# Mutating a minibinder against a TNase-like protein

## The starting design

The starting design is a 93-residue minibinder that lays two helices against a TNase-like domain-containing protein from Gammaproteobacteria. All structures and binding outcomes here are computed predictions, and none has been measured.

Target sequence: MKKLLLIPLLFLSAHTQADYYAKVTYVYDGDTISVTKPNNAKYRVRLVNIDAPEVSHKEKAAPAQPYSAQAKQYLMSMVMNQNVLIKEHGTDNYGRFLGEVYLNKLNVNKAMVASGYAWAYRYKLADQEYLQLENNARTKKIGLWKSPNPINPYEWRKNY

Starting binder sequence: MDTEGLSEEEKEEYYEAYLKYNKKFNKALQKTEKKAVKKMKKEGASEKEIDNFVLFMYVGMTTFFAEMFKKYGRKDPKLMMRKIRKQLKKYLQ

The two are predicted to dock like this:
């Protein structure tokens, strides 16, 4: 019992996620980007802890969700062609890397929620500040919260 | 940016102006961020206080830029940039 704590700490350090700098070379929508590292490696990054309004998906006959274009444009206006720090949080079920994206001191994921261009994603959410930022945007009727009946992208995806 | 009701030529002019002034805006915003963060560190602000300040400065200023660009971006971009720089100075006080 007394020495088991040392073994988990050593094992945990071997599983430390690597943070990295990369250039944003494409923005797919309000929560998904492509980045290119200095060695020309390319990664698709999902902005963790947020869920932006869905863009259209022709293969599903799925229309664009209201505010999806504005969310994409807002993200583009901040990060396109910028060098960003990616704090990696693993991968999703689609093989995208999950990450928090930083432009200098700015947490871009939190900016998307605070500006009213994304929802906080509640599933397994550890950082409760995302919920506080969403509540502030809702109260102030910012961005998508100007809509009288905003639809959660999770619910939107169920219909398509 | 809302381009509904504009001709194709007007849309192109709108996007070109947006790209030009978005670059100028982002440079000014990032310069203001660096100055404000340096001052806050010197004054003993916590990392959380700095993170919150930067977050709400970016959100406030990107909203302000969108409003100013909609109102002045095509008609009087020099006035727009003066208003933007004036607003940015408030974050250095």

Helix 2 of the binder supplies most of the packing. Its Val54 and Tyr58 rest on target Leu106, while Leu55, Phe56 and Val59 cover a helical surface that includes target Ala111, Ala114 and Leu133. Its Thr62 meets target Tyr74, and Glu47 and Asp51 form salt bridges with Lys105 in a target loop.

From helix 1, Asn22 and Asn26 hydrogen-bond to the backbone of target Ser77, and Glu33 to that of Lys105. Binder Met1 lies against target Gln73.

Each round mutates the running best, initially this design, and is compared with it. Mutations always refer to binder residues.

## Round 1: Leu55Val + Val59Ala

Both mutations shorten hydrophobic side chains on helix 2, where Leu55 packs against target Lys110, Ala111 and Leu133, and Val59 against Ala114 and Ser115. The pair is predicted to be severely damaging, and no reliable bound arrangement emerges. Target alanines offer little bulk of their own, so the smaller binder residues probably leave a gap, though the loss cannot be divided between them.

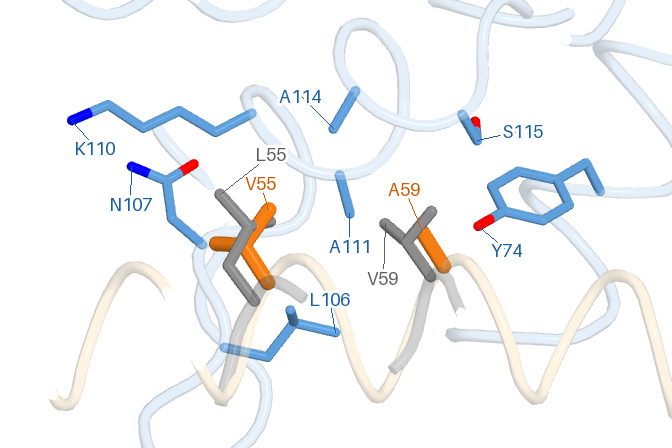
Leu55Val + Val59Ala near target Lys110, Ala111, Ala114 and Ser115, with old side chains in gray, new ones in orange and target residues in blue. Throughout, dashed lines are the polar contacts of just the one model drawn; the text counts only contacts that most of the models share.

## Round 2: Asn22Leu + Leu55Asp

Asn22 on helix 1 hydrogen-bonds to the backbone of target Ser77, and Leu55 covers the patch around target Ala111 and Leu133. Computed binding goes down sharply, and the binder cannot be placed with confidence. Leucine's side chain cannot hydrogen-bond, and aspartate would give up water to sit on a largely nonpolar surface. Either could explain the result.

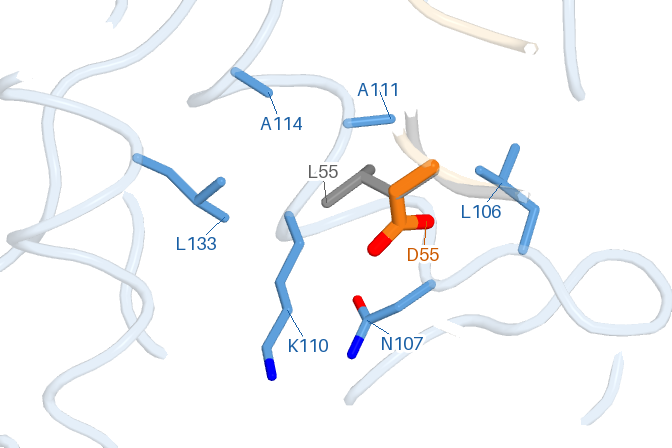
Leu55Asp near target Lys110, Ala111 and Leu133, with the variant laid onto the earlier design's pose.

## Round 3: Glu33Gln

Glu33 reaches from helix 1 to the backbone of target Lys105, and glutamine keeps its length while removing its charge. The modelled interaction gets much weaker. Gln33 holds no lasting contact with the target. A carboxylate accepts hydrogen bonds more strongly than an amide and complements a nearby lysine, which may be why shape alone is not enough.

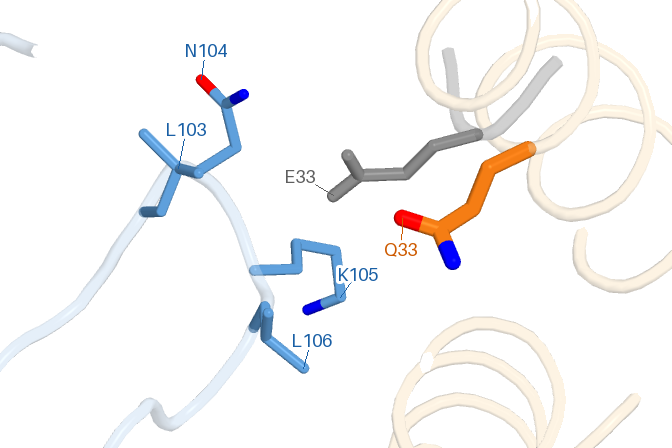
Glu33Gln beside the target loop from Leu103 to Leu106.

## Round 4: Ile50Asn

Ile50 on helix 2 only grazes target Lys105. Replacing it with asparagine is nevertheless expected to hurt badly. Asn50 has no stable target contact, while binder Val37 now packs against Lys105. The lost contact seems too slight to explain this, although isoleucine may also support the binder's fold, and asparagine is a poor helix former.

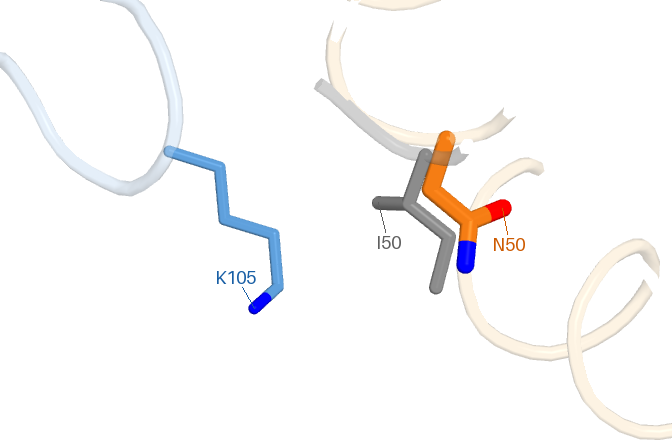
Ile50Asn next to target Lys105.

## Round 5: Tyr18Ala

Tyr18 on helix 1 lightly touches target Gln73 and Ser77. The alanine variant ranks clearly lower. Ala18 makes no persistent contact, suggesting that the long aromatic side chain, with its hydroxyl, usefully covers this edge of the site even when loosely placed.

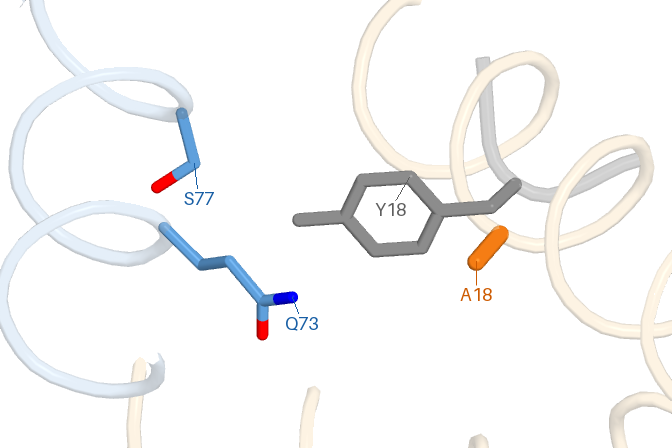
Tyr18Ala near target Gln73 and Ser77.

## Round 6: Glu33Asp + Glu47Ala

Both original residues engage target Lys105, Glu33 through the backbone and Glu47, on helix 2, through a salt bridge. Computed binding goes down. Asp33 merely brushes target Asn104, and Ala47 loses touch with the target. Aspartate keeps the charge but appears too short to reach the same backbone, and the missing salt bridge may add to the loss.

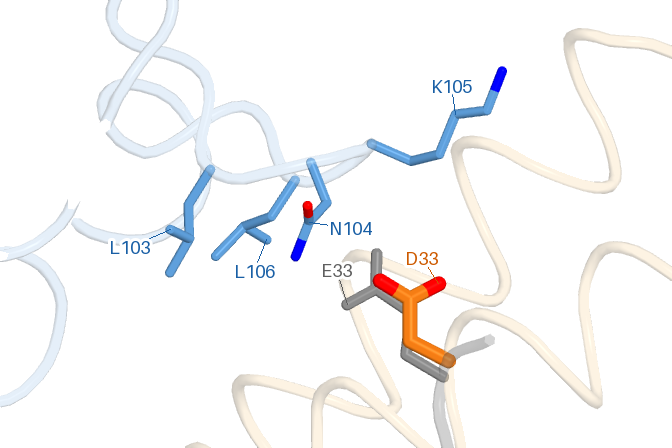
Glu33Asp beside target Leu103, Asn104, Lys105 and Leu106.

## Round 7: Glu33Gln + Tyr58Lys

Glu33 bonds to the backbone of target Lys105, and Tyr58 on helix 2 packs on the neighbouring Leu106. This combination is predicted to be highly damaging and yields no dependable model of the complex. Lysine is probably a poor substitute for a ring lying on leucine, but Glu33Gln causes a large predicted loss alone, so the cost of Tyr58Lys is unknown.

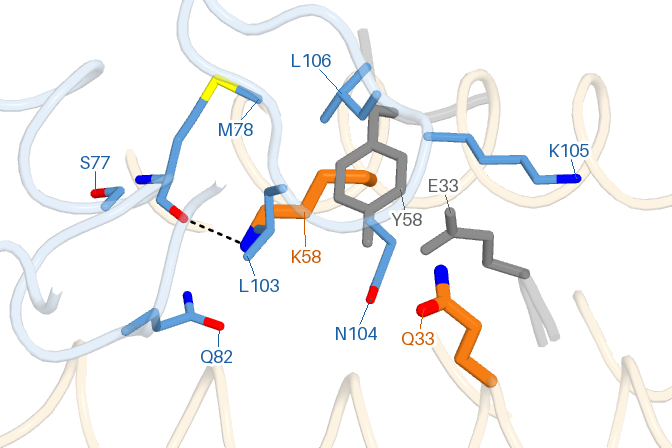
Glu33Gln + Tyr58Lys with target Ser77, Met78, Gln82 and the loop from Leu103 to Leu106.

## Round 8: Phe56Leu + Val59Trp

On helix 2, Phe56 rests on target Leu133, and Val59 fits against Ala114 and Ser115. With one shrunk and the other enlarged, the modelled interaction gets far weaker. Leu56 has no consistent target contact, while Trp59 leaves Ala114 and lies on Ser115 and Ile142. The indole may be too bulky for valine's place, and leucine may lack phenylalanine's reach, but neither is tested alone.

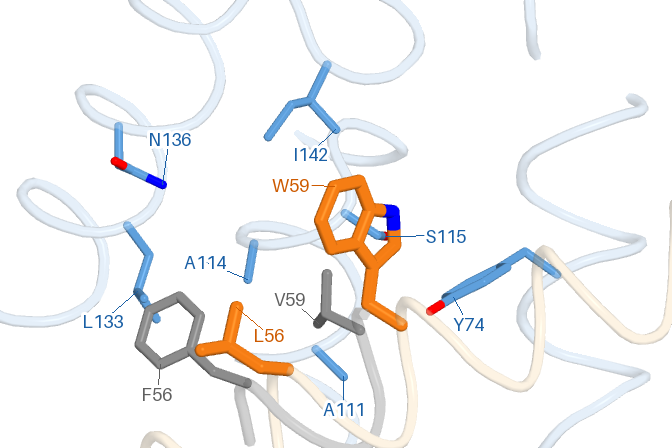
Phe56Leu + Val59Trp near target Ala114, Ser115, Leu133 and Ile142.

## Round 9: Asn26Ala

Asn26 on helix 1 hydrogen-bonds to the backbone of target Ser77. Alanine is predicted to be tolerated, with no gain to carry forward. Ala26 just skims target Gln82, while binder Tyr18 gains a hydrogen bond to Ser77 and Val37 packs on Lys105. The original bond seems dispensable, perhaps because neighbours compensate.

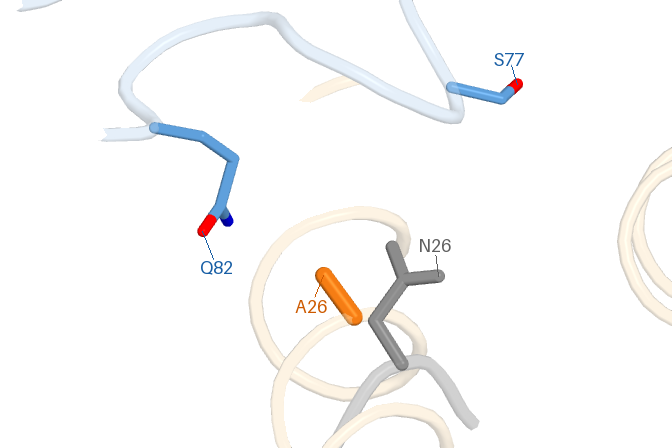
Asn26Ala near target Ser77 and Gln82.

## Round 10: Asn26Leu

The same asparagine, bonded to the target's Ser77 backbone, now becomes a nonpolar residue of similar size. Computed binding stays about level, and the starting design remains the running best. Leu26 makes only glancing contact with target Ser77, Met78 and Gln82. There is apparently room for it, but little snug packing to gain.

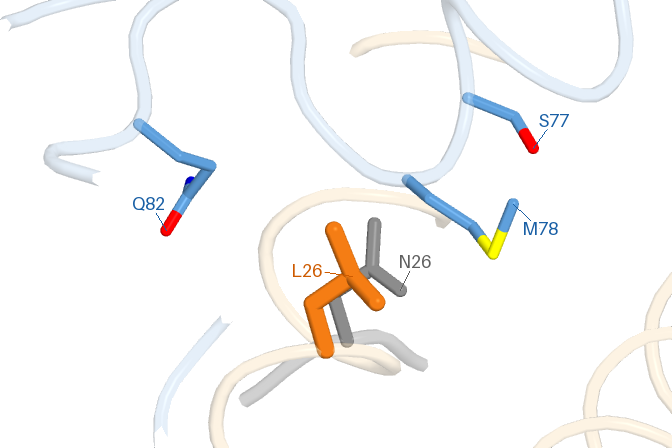
Asn26Leu near target Ser77, Met78 and Gln82.

## Round 11: Glu33Gln + Asp51Gln

These mutations neutralize Glu33, bonded to the backbone of target Lys105, and Asp51 on helix 2, which pairs with that lysine's charge. The variant ranks lower.

The binder shifts, leaving Gln33 without a steady partner and Gln51 faintly touching target Tyr102 and Lys105. Binder Asn22 and Asn26 lose their bonds to the Ser77 backbone, and Glu47 packs on Lys105. Binder Lys41 and Lys48 come close to target Lys105 and Lys110 respectively, where like charges probably repel. The contacts do not explain why the drop is smaller than with Glu33Gln alone.

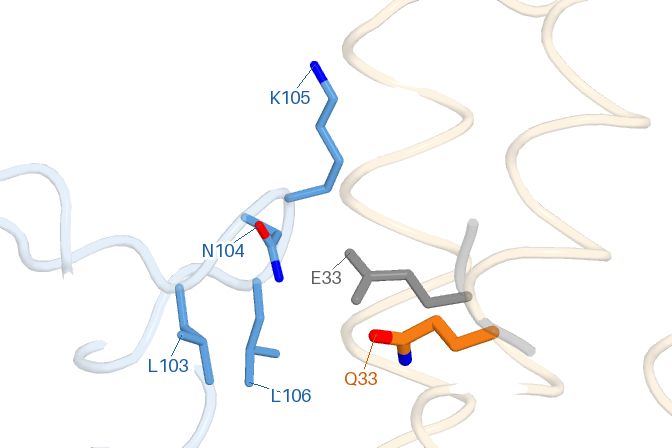
Glu33Gln with target Leu103, Asn104, Lys105 and Leu106.

## Round 12: Met1Gln

Met1, in the binder's N-terminal loop, packs on target Gln73 and makes a backbone hydrogen bond to it. Glutamine is expected neither to help nor to hurt, and is not kept. Gln1 has only a faint contact with target Gln70. A chain end is usually mobile, so its original contacts probably contribute little.

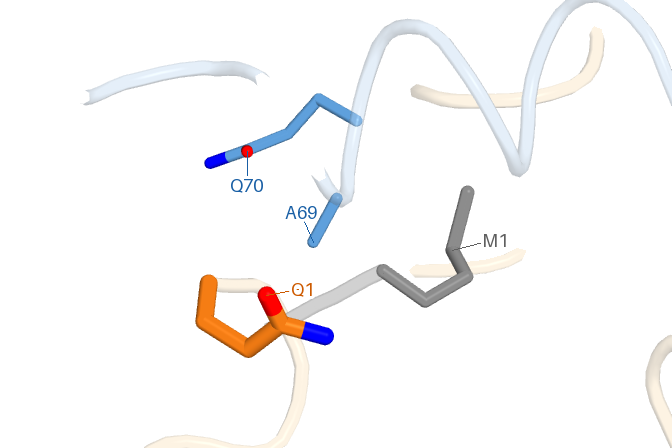
Met1Gln near target Ala69 and Gln70, with the old binder laid onto the new pose.

## Round 13: Lys41Glu + Met68Gln

Neither Lys41 on helix 1 nor Met68 on helix 2 has a regular contact with the target. The pair is predicted to be advantageous and becomes the running best.

Glu41 lightly touches target Lys105, and Gln68 stays out of the interface. Binder Val37 packs on Lys105, while Glu47 and Asp51 lose their salt bridges to it. Reversing a positive charge near that lysine plausibly improves the electrostatics, but an indirect effect of Met68Gln cannot be excluded.

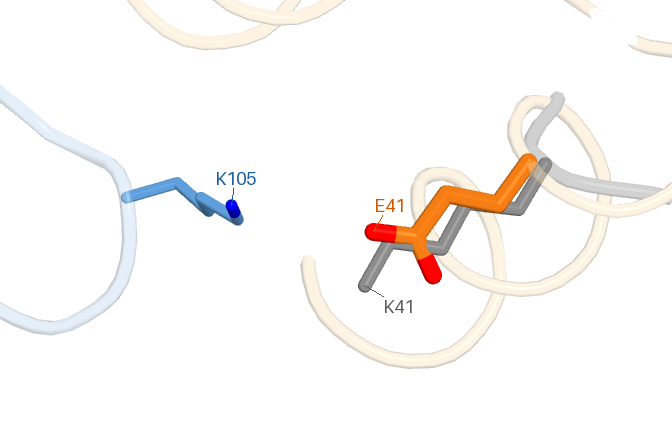
Lys41Glu next to target Lys105.

## Round 14: Glu33Asp + Leu55Gln

In the new running best, Glu33 hydrogen-bonds to target Asn104 as well as the Lys105 backbone, and Leu55 still packs on Lys110, Ala111 and Leu133. Computed binding goes down steeply, leaving no trustworthy pose. A shorter acid and a polar amide on the hydrophobic patch are both plausible causes, in line with earlier rounds at these positions.

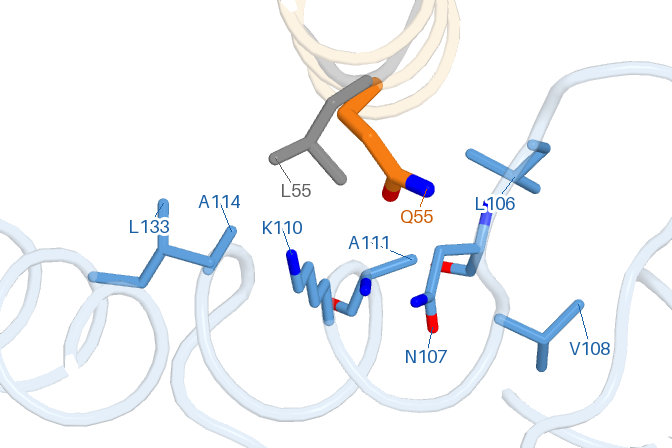
Leu55Gln near target Lys110, Ala111 and Leu133, with the variant laid onto the earlier design's pose.

## Round 15: Ala66Leu

Ala66, farther along helix 2, makes no sustained contact with the target. With leucine there, the modelled interaction gets stronger, and the mutation joins Lys41Glu + Met68Gln in the running best.

Leu66 packs on target Gln73 and Tyr74, probably filling space that alanine cannot reach. Binder Tyr18 gains hydrogen bonds to the side chain and backbone of target Ser77, and Ile50 packs on Lys105. Binder Thr62 loses its hydrogen bond to Tyr74, a cost the new contacts appear to outweigh.

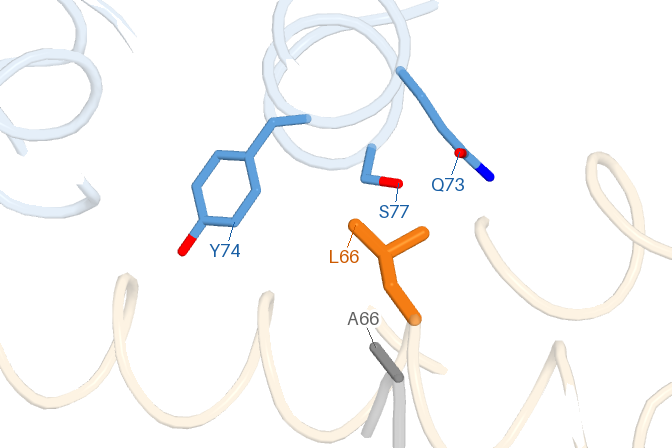
Ala66Leu with target Gln73, Tyr74 and Ser77.

## Round 16: Lys48Gln

Lys48 on helix 2 forms a salt bridge with target Glu129 in the running best. Glutamine is predicted to be tolerated but brings no improvement, so lysine stays. Gln48 has no settled target contact. Salt bridges at an interface's edge compete with water, which may explain why this one counts for little.

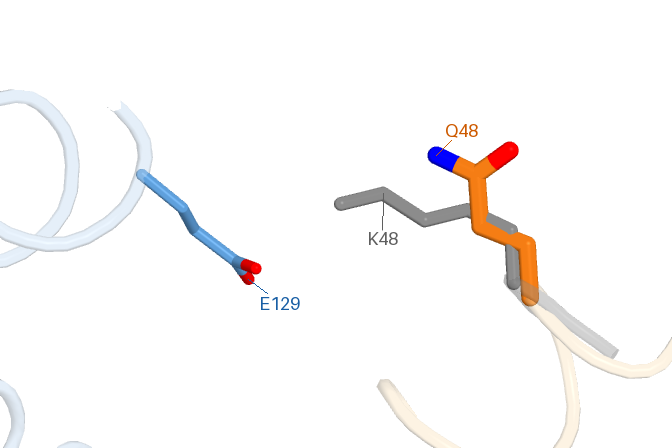
Lys48Gln near target Glu129.

## Round 17: Met1Leu + Val37Ala

Met1 packs on target Gln73, and Val37 on helix 1 packs on target Lys105. The variant ranks about the same and is not carried forward. Leu1 keeps the packing and adds a backbone hydrogen bond to Gln73, while Ala37 loses contact. Both positions look permissive, although a small gain could be masking a small loss.

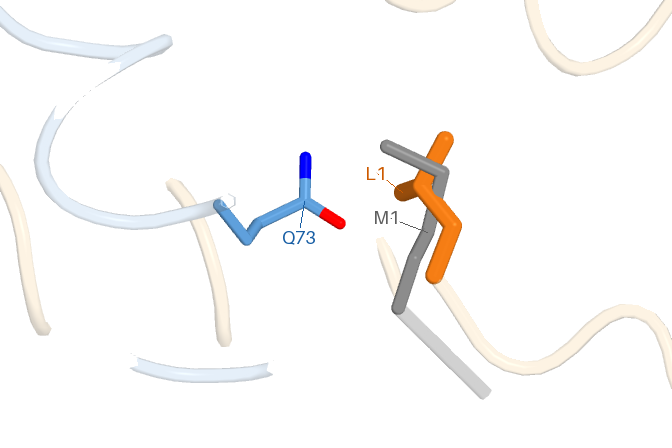
Met1Leu beside target Gln73.

## Round 18: Asn26Trp + Thr62Ser

Asn26 bonds to the backbone of target Ser77, and Thr62 packs on target Tyr74. Together these mutations are expected to hurt, so the running best is unchanged.

Trp26 packs on target Tyr74, Ser77 and Met78, and Ser62 both touches and hydrogen-bonds to Tyr74. However, binder Tyr18 and Asn22 lose their hydrogen bonds to Ser77. Since alanine and leucine are tolerated at position 26, tryptophan's bulk may be displacing helix 1, though losing threonine's methyl group could also matter.

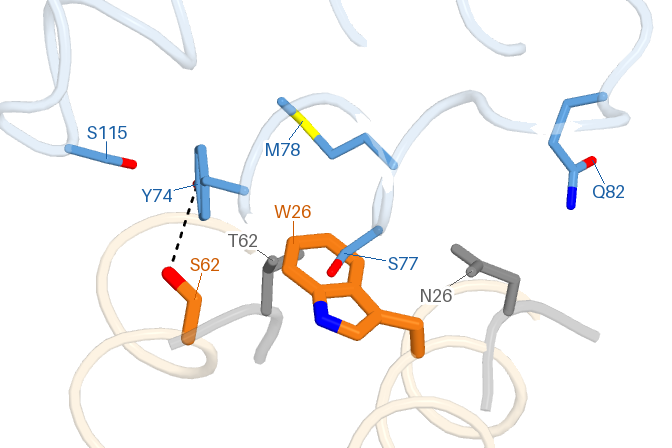
Asn26Trp + Thr62Ser near target Tyr74, Ser77 and Met78.

## The final design

The best design overall comes from round 15 and carries Lys41Glu + Ala66Leu + Met68Gln. It ranks higher than the start, and its interface is predicted with confidence.

Final binder sequence: MDTEGLSEEEKEEYYEAYLKYNKKFNKALQKTEKKAVKKMEKEGASEKEIDNFVLFMYVGMTTFFLEQFKKYGRKDPKLMMRKIRKQLKKYLQ

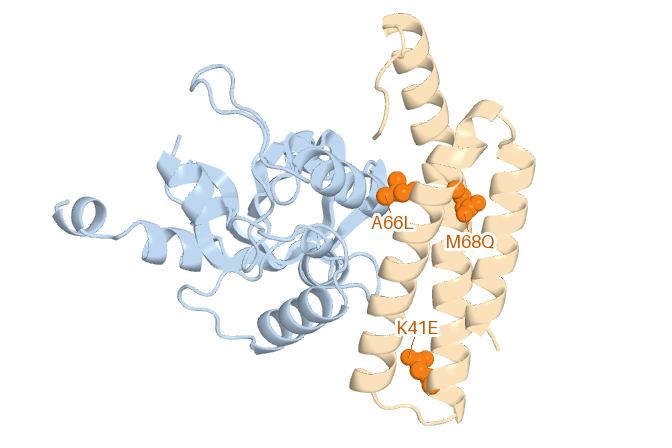
The whole final complex, with the target pale blue, the binder pale orange and side chains that differ from the start as orange spheres.

## What this target wants

The predictions favor continuous hydrophobic packing from helix 2. Binder Leu55, Phe56 and Val59 cover the target surface around Ala111, Ala114 and Leu133, while Val54 and Tyr58 cover Leu106. Every variant altering Leu55, Phe56, Tyr58 or Val59 ranks far lower, though always with paired mutations. Single mutations give firmer support for isoleucine over asparagine at 50, and for leucine over alanine at 66, against target Gln73 and Tyr74.

At the target's Asn104 and Lys105, the predictions favor binder Glu33, apparently for both its charge and its reach. An acid at binder position 41 may help, with the caveat that it arrives alongside Met68Gln. Near target Ser77, they favor Tyr18 and an intact set of hydrogen bonds from Tyr18 and Asn22.

Binder positions 1, 37 and 48 look more forgiving, as does 26 for small or medium side chains. The changes to avoid are shrinking the hydrophobic patch or making it polar, neutralizing or shortening Glu33, and probably placing tryptophan at 26 or 59 or a positive charge beside target Lys105.